The target is a DUF2203 family protein from Actinomycetota.

Target sequence: MRYWTLDEATAALPHVREAVGRIRELVEAMQSSAEPNHAQPSGNGQVPGTRSERSAELETLVGELTDQGIVVRDPARGLIDFPAQSPSGREYLLCWLDGEDAIDWWHWPDAGFAGRTPLTSPPE

Starting minibinder sequence: QSLYEYYAEDPDFFRIAKLALKEWPKEEGLPPFPEESITEDSLYVYVVFSPSFREVYERLKRELQ

All structures and binding outcomes described here are computed predictions, not measurements.

## Variant 1: L30G

Q: Binder loop residue L30 rests against target L79 and F113. Is the L30G version predicted to bind better than the reference, meaning the best design so far, here the starting sequence?

A: No, it is predicted to bind worse. No reliable bound arrangement emerges. Glycine removes the nonpolar side chain and makes the loop more flexible, and either could explain the loss.

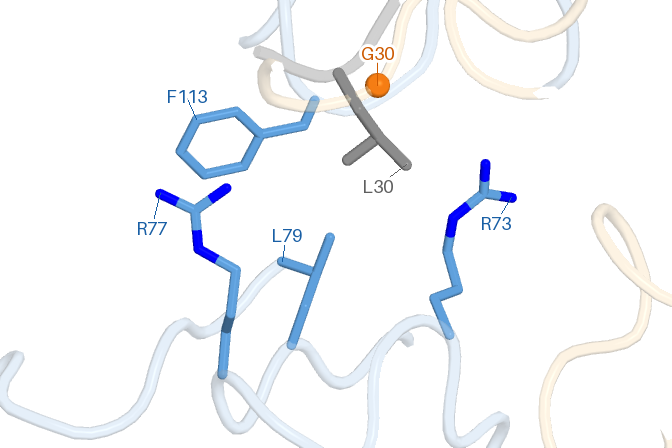
L30G near target R73, R77, L79 and F113, with the old side chain in gray, the new residue in orange and target residues in blue. Throughout, dashed lines are the polar contacts of just the one model drawn; the description keeps to bonds found in a majority of the models.

## Variant 2: E28D

Q: In binder helix 2, E28 forms a salt bridge with target R73 and a backbone hydrogen bond with target F113. Does E28D weaken or strengthen the predicted association?

A: It weakens it, and the binder's placement becomes uncertain. Aspartate keeps the charge but is one carbon shorter, which suggests that reach toward target R73 matters.

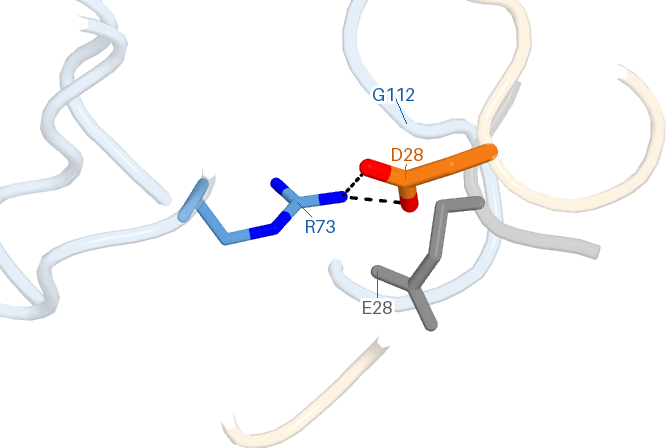
E28D beside target R73 and G112.

## Variant 3: V45Y

Q: V45, in binder helix 3, touches target V27, M30 and P75. How does V45Y stack up against the reference on predicted binding?

A: It falls behind. Its contacts cannot be assigned with confidence, but tyrosine is probably too bulky for this nonpolar patch.

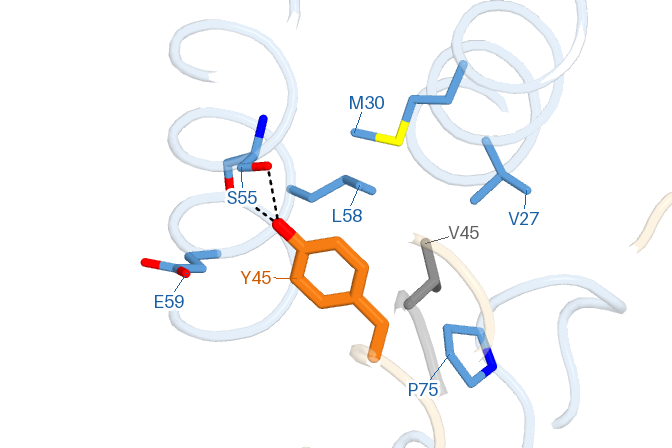
V45Y among target V27, M30, L58 and P75.

## Variant 4: L30I and S42D

Q: Binder L30 meets target L79 and F113, while S42 in binder helix 3 meets target Q31. Assume L30I and S42D are introduced together. Is binding predicted to drop?

A: Yes, sharply, leaving no dependable model of the complex. Isoleucine branches closer to the backbone and may fit poorly, or aspartate may put a charge in an unsuitable place. The pair does not separate these possibilities.

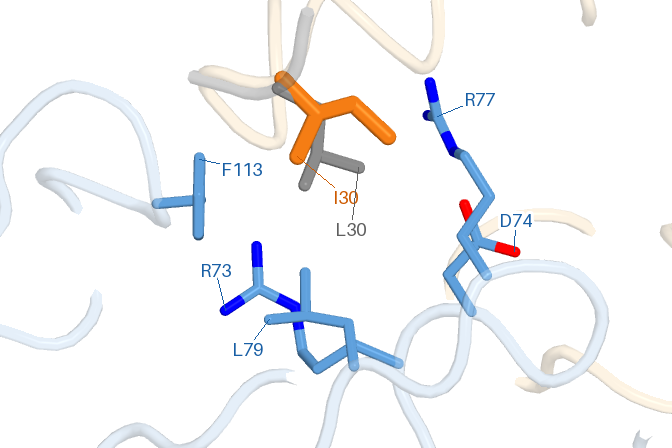
L30I with target R73, D74, R77, L79 and F113.

## Variant 5: L30Q

Q: L30Q puts a polar amide where the binder's leucine touches target L79 and F113. Is this version expected to bind better than the reference?

A: No, poorer binding is expected, and how it docks is unclear. Together with L30G, this suggests that the site needs a side chain that is both substantial and hydrophobic.

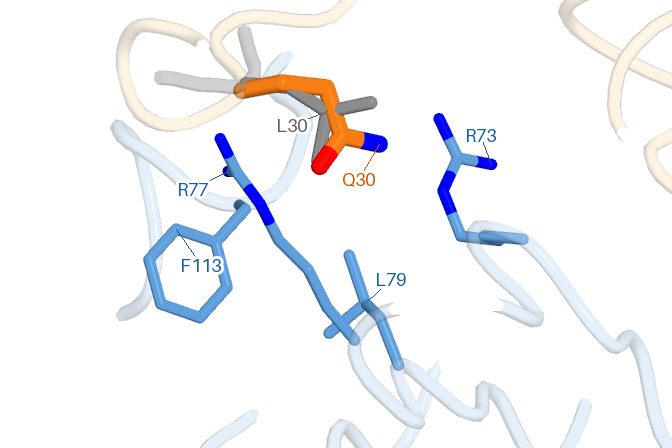
L30Q near target R73, R77, L79 and F113.

## Variant 6: E28Q

Q: E28Q removes the charge that binder E28 pairs with target R73, while keeping the side chain's length. Does it weaken or strengthen the predicted association?

A: It strengthens it, and this variant becomes the reference. Q28 hydrogen-bonds to target R73, keeps the backbone bond to target F113 and adds another to target A114. A neutral amide seems able to stand in for the salt bridge, and the added backbone pairing may supply the gain.

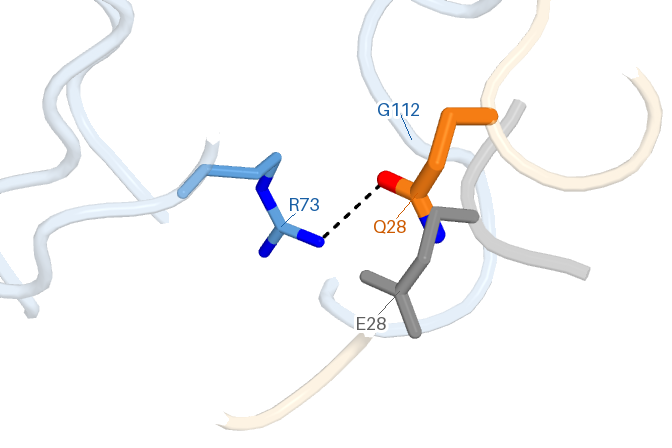
E28Q beside target R73 and G112.

## Variant 7: D41I

Q: D41, in binder helix 3, lies against target M30 and R51 and forms a salt bridge with the latter. How does D41I compare with the reference?

A: It is far behind in predicted binding, with no trustworthy placement. Isoleucine could offer nonpolar contact to methionine but cannot pair with arginine, so the missing salt bridge is a likely cause.

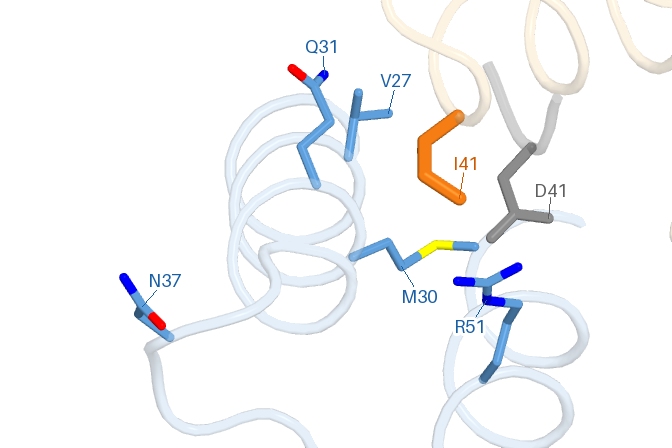
D41I among target M30, Q31, N37 and R51.

## Variant 8: S37G and F49L

Q: Binder loop residue S37 grazes target Q31, and F49 in binder helix 3 sits against target L58, E59 and V62. With S37G and F49L, is binding predicted to drop?

A: Yes, a large drop is predicted, and the bound geometry is unresolved. Leucine may cover the target helix less well than the aromatic ring, but glycine could also loosen the loop, so neither takes the blame alone.

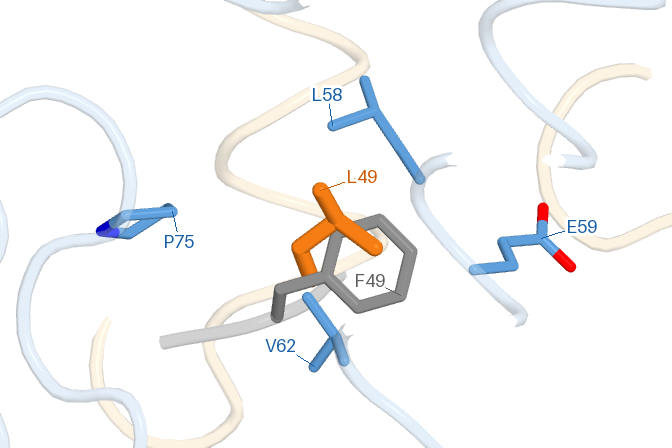
F49L with target L58, E59, V62 and P75.

## Variant 9: F49W

Q: F49W enlarges the binder ring that contacts target L58, E59 and V62. Is this a better binder than the reference in the predictions?

A: No, it is predicted to be much poorer. W49 keeps target L58 and V62 but trades E59 for M30 and S55. Other contacts shift too: binder Y4 gains a hydrogen bond to target R51, the backbone bond to target A114 passes from binder Q28 to G29, and binder V45 exchanges target P75 for V27. The larger ring seems to nudge the binder into a worse fit.

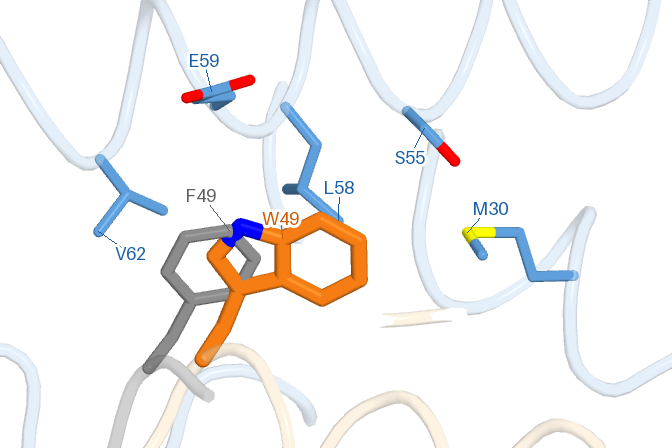
F49W among target M30, S55, L58, E59 and V62.

## Variant 10: Y46H and S50Q

Q: Y46, in binder helix 3, covers target D74, P75 and A76, hydrogen-bonding to D74 and the A76 backbone. Binder loop residue S50 bonds to the backbone of target R73. Do Y46H and S50Q together weaken or strengthen the predicted association?

A: They weaken it greatly, and no convincing complex emerges. Histidine probably lacks the reach of the tyrosine hydroxyl, while glutamine may be too long for serine's bond. Their separate effects are unknown.

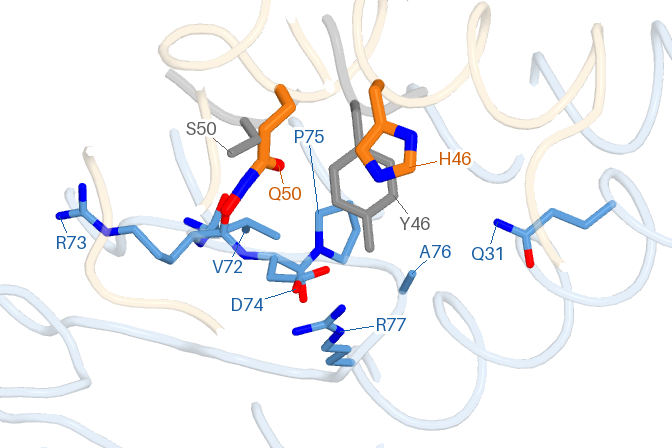
Y46H and S50Q near target R73, D74, P75 and A76.

## Variant 11: S42F

Q: The small, polar S42 of binder helix 3 touches target Q31. How does S42F stack up against the reference?

A: It is far ahead in predicted binding and becomes the reference, carrying E28Q with it. F42 keeps target Q31 and also reaches V27 and A76. The ring likely buries nonpolar surface that serine leaves open, spanning a target helix and a neighboring loop.

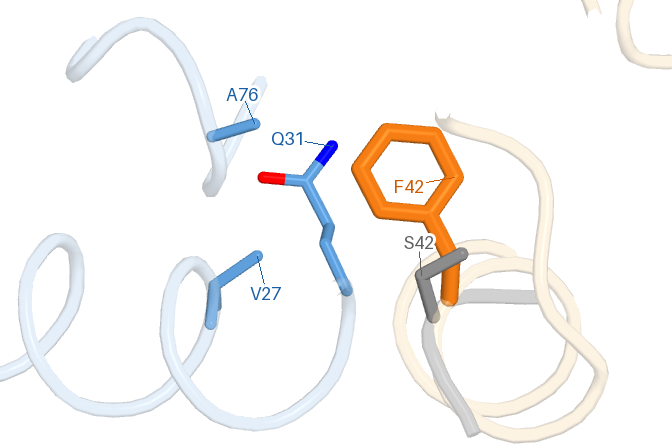
S42F with target V27, Q31 and A76.

## Variant 12: E27M and P31M

Q: E27, in binder helix 2, has no lasting target contact. Binder loop residue P31 leans on target R77 and hydrogen-bonds to it through its own backbone. Assume E27M and P31M are introduced. Is binding predicted to drop?

A: No, it is predicted to stay about level, and the reference stands. M27 does not engage the target either, while M31 loses the packing but keeps the hydrogen bond. A bond made by the backbone plausibly tolerates a different side chain.

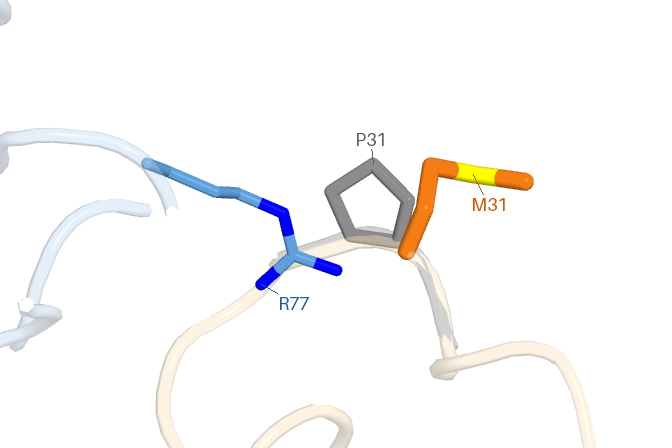
P31M beside target R77.

## Variant 13: G29K

Q: Binder loop residue G29 only brushes target F113 and A114. Is the G29K version predicted to bind better than the reference?

A: No, it is predicted to bind much worse. K29 contacts target A114, but binder Q28 loses its backbone bond to that residue, and binder T39 loses its packing against target Q31. A side chain here may disturb a loop shape that glycine allows.

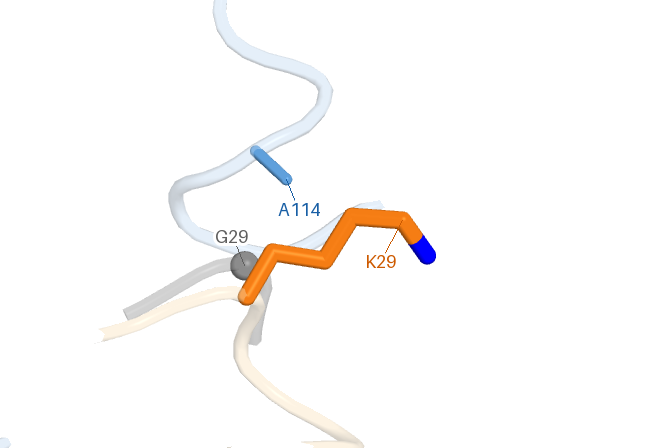
G29K beside target A114.

## Variant 14: G29W

Q: G29W puts a large aromatic group in place of the same binder glycine, next to target F113 and A114. Does it weaken or strengthen the predicted association?

A: It weakens it greatly. W29 meets target R73 and G112, and binder Y44 and V45 gain contacts with target S55 and V27, respectively. However, binder W24 leaves target R73 and D74, and binder L30 leaves target L79. The ring apparently displaces more useful contacts than it creates.

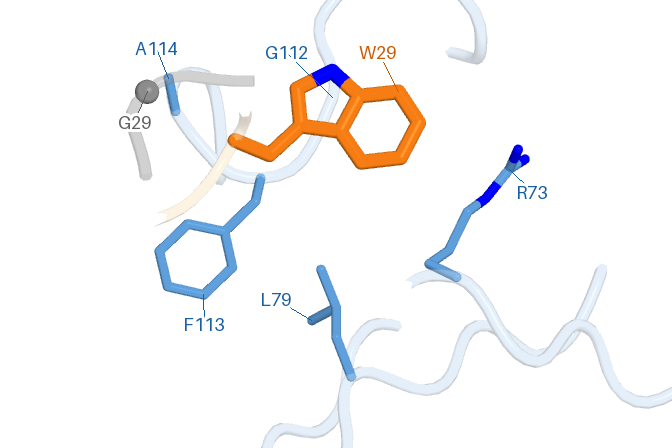
G29W among target R73, L79, G112, F113 and A114.

## Variant 15: V45I

Q: In the current reference, binder V45 touches target M30, L58 and P75. Where does V45I stand on predicted binding?

A: It is roughly level and is not carried forward. I45 keeps those partners and adds target V27. Binder S37 gains a backbone bond to target Q31, while binder T39 loses its contacts with target M30 and Q31. There seems to be room for an extra methyl group, with gains and losses cancelling.

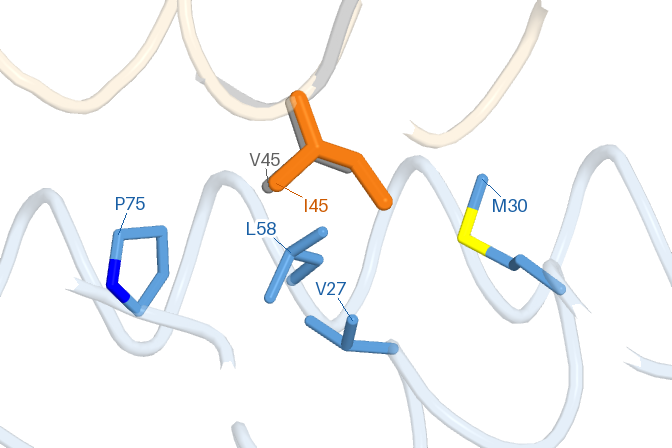
V45I with target V27, M30, L58 and P75.

## Variant 16: Q28E

Q: Binder Q28 hydrogen-bonds to target R73 and pairs its backbone with target F113 and A114. Suppose Q28E restores glutamate, now alongside binder F42. Is binding predicted to drop?

A: No, it is predicted to stay about level, and the reference keeps Q28. E28 regains the salt bridge to target R73 and bonds to the backbones of both F113 and A114. Glutamine's earlier advantage thus seems to depend on context, perhaps because either residue now secures the bond to target A114.

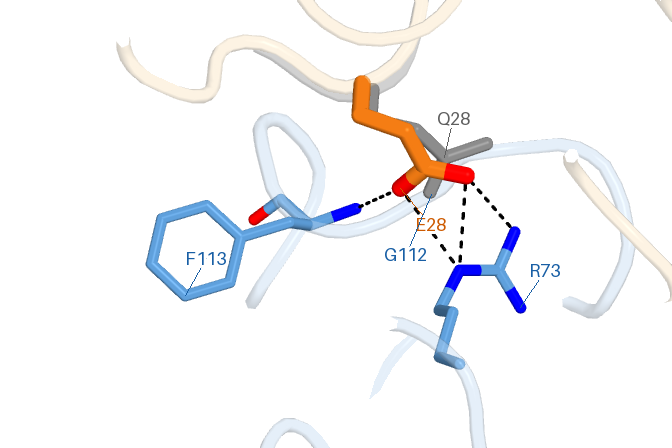
Q28E near target R73, G112 and F113.

## Variant 17: L21I and K26R

Q: L21 and K26, both in binder helix 2, make no persistent contact with the target. Is the version with L21I and K26R expected to bind better than the reference?

A: Yes, better binding is expected, and both replacements enter the reference. Neither new residue touches the target consistently, so the contacts do not explain the gain. An indirect effect on the helix is possible, but neither replacement can be credited alone.

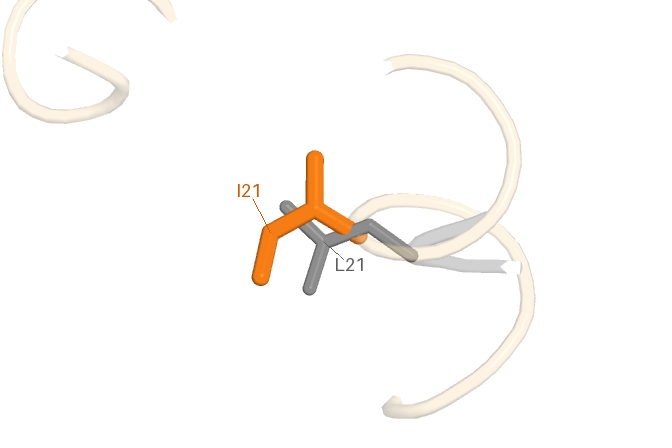
L21I, with no target residue close enough to be drawn.

## Variant 18: E36L

Q: Binder loop residue E36 makes only glancing contact with target Q31. Does E36L weaken or strengthen the predicted association?

A: It does neither, and the reference is unchanged. L36 is just as marginal a partner for target Q31, so this position probably lies too far toward the edge for its chemistry to matter much.

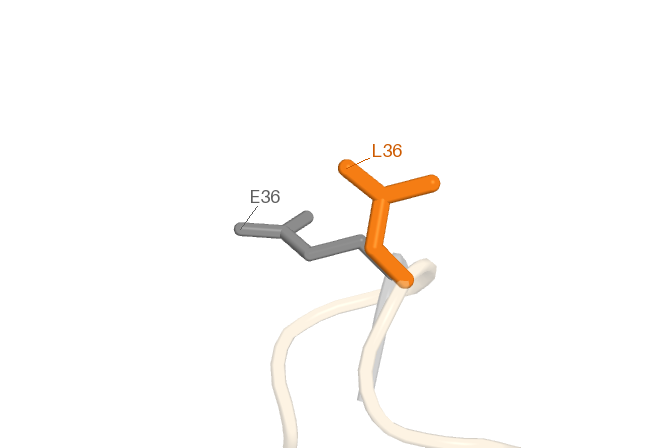
E36L, with no target residue near enough to show.

## Variant 19: F33M

Q: Binder loop residue F33 lies against target R77. How does F33M stack up against the reference on predicted binding?

A: It comes out behind. M33 still touches target R77, so the difference probably lies in the quality of the contact. An aromatic face can stack with arginine's charged group in a way that flexible methionine cannot.

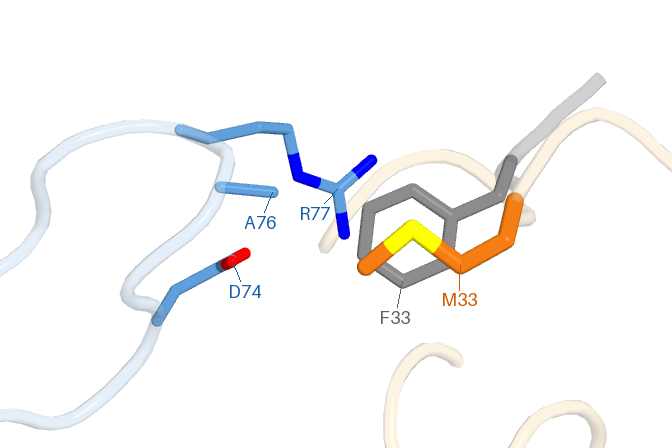
F33M near target D74, A76 and R77.

## What the predictions favor

The best design is variant 17, which carries L21I, K26R, E28Q and S42F. It is predicted to bind far better than the start, and its interface is modelled with confidence.

Final sequence: QSLYEYYAEDPDFFRIAKLAIKEWPREQGLPPFPEESITEDFLYVYVVFSPSFREVYERLKRELQ

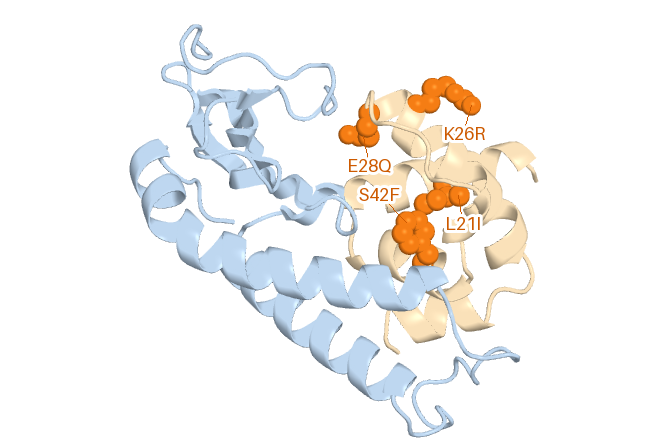
The final complex, with the target in pale blue, the binder in pale orange and the side chains that differ from the start as orange spheres.

Along binder helix 3, the predictions favor hydrophobic side chains of matched size. The clearest gain is phenylalanine at 42, against target V27, Q31 and A76. Position 45 accepts valine or isoleucine near target L58 and P75, and position 49 suits phenylalanine against target L58, E59 and V62. Polar contacts accompany these, notably binder D41 with target R51. Binder Y46 and S50, which bond to target D74 and R73 respectively, also appear worth keeping, although they are tested only together.

At the end of binder helix 2 and in the following loop, the predictions favor glutamine or glutamate at 28 to reach target R73, glycine at 29, leucine at 30 against target L79 and F113, and phenylalanine at 33 against target R77. Binder I21 and R26 help as a pair for unclear reasons, while positions 27, 31 and 36 tolerate the replacements tried.

The predictions argue against shortening binder residue 28, adding a large side chain at 29, stripping 30 of its hydrophobic side chain, removing the ring at 33, replacing the acid at 41 with a nonpolar group, or forcing oversized rings into 45 and 49. Added bulk appears to help where it covers open surface and leaves the established contacts in place.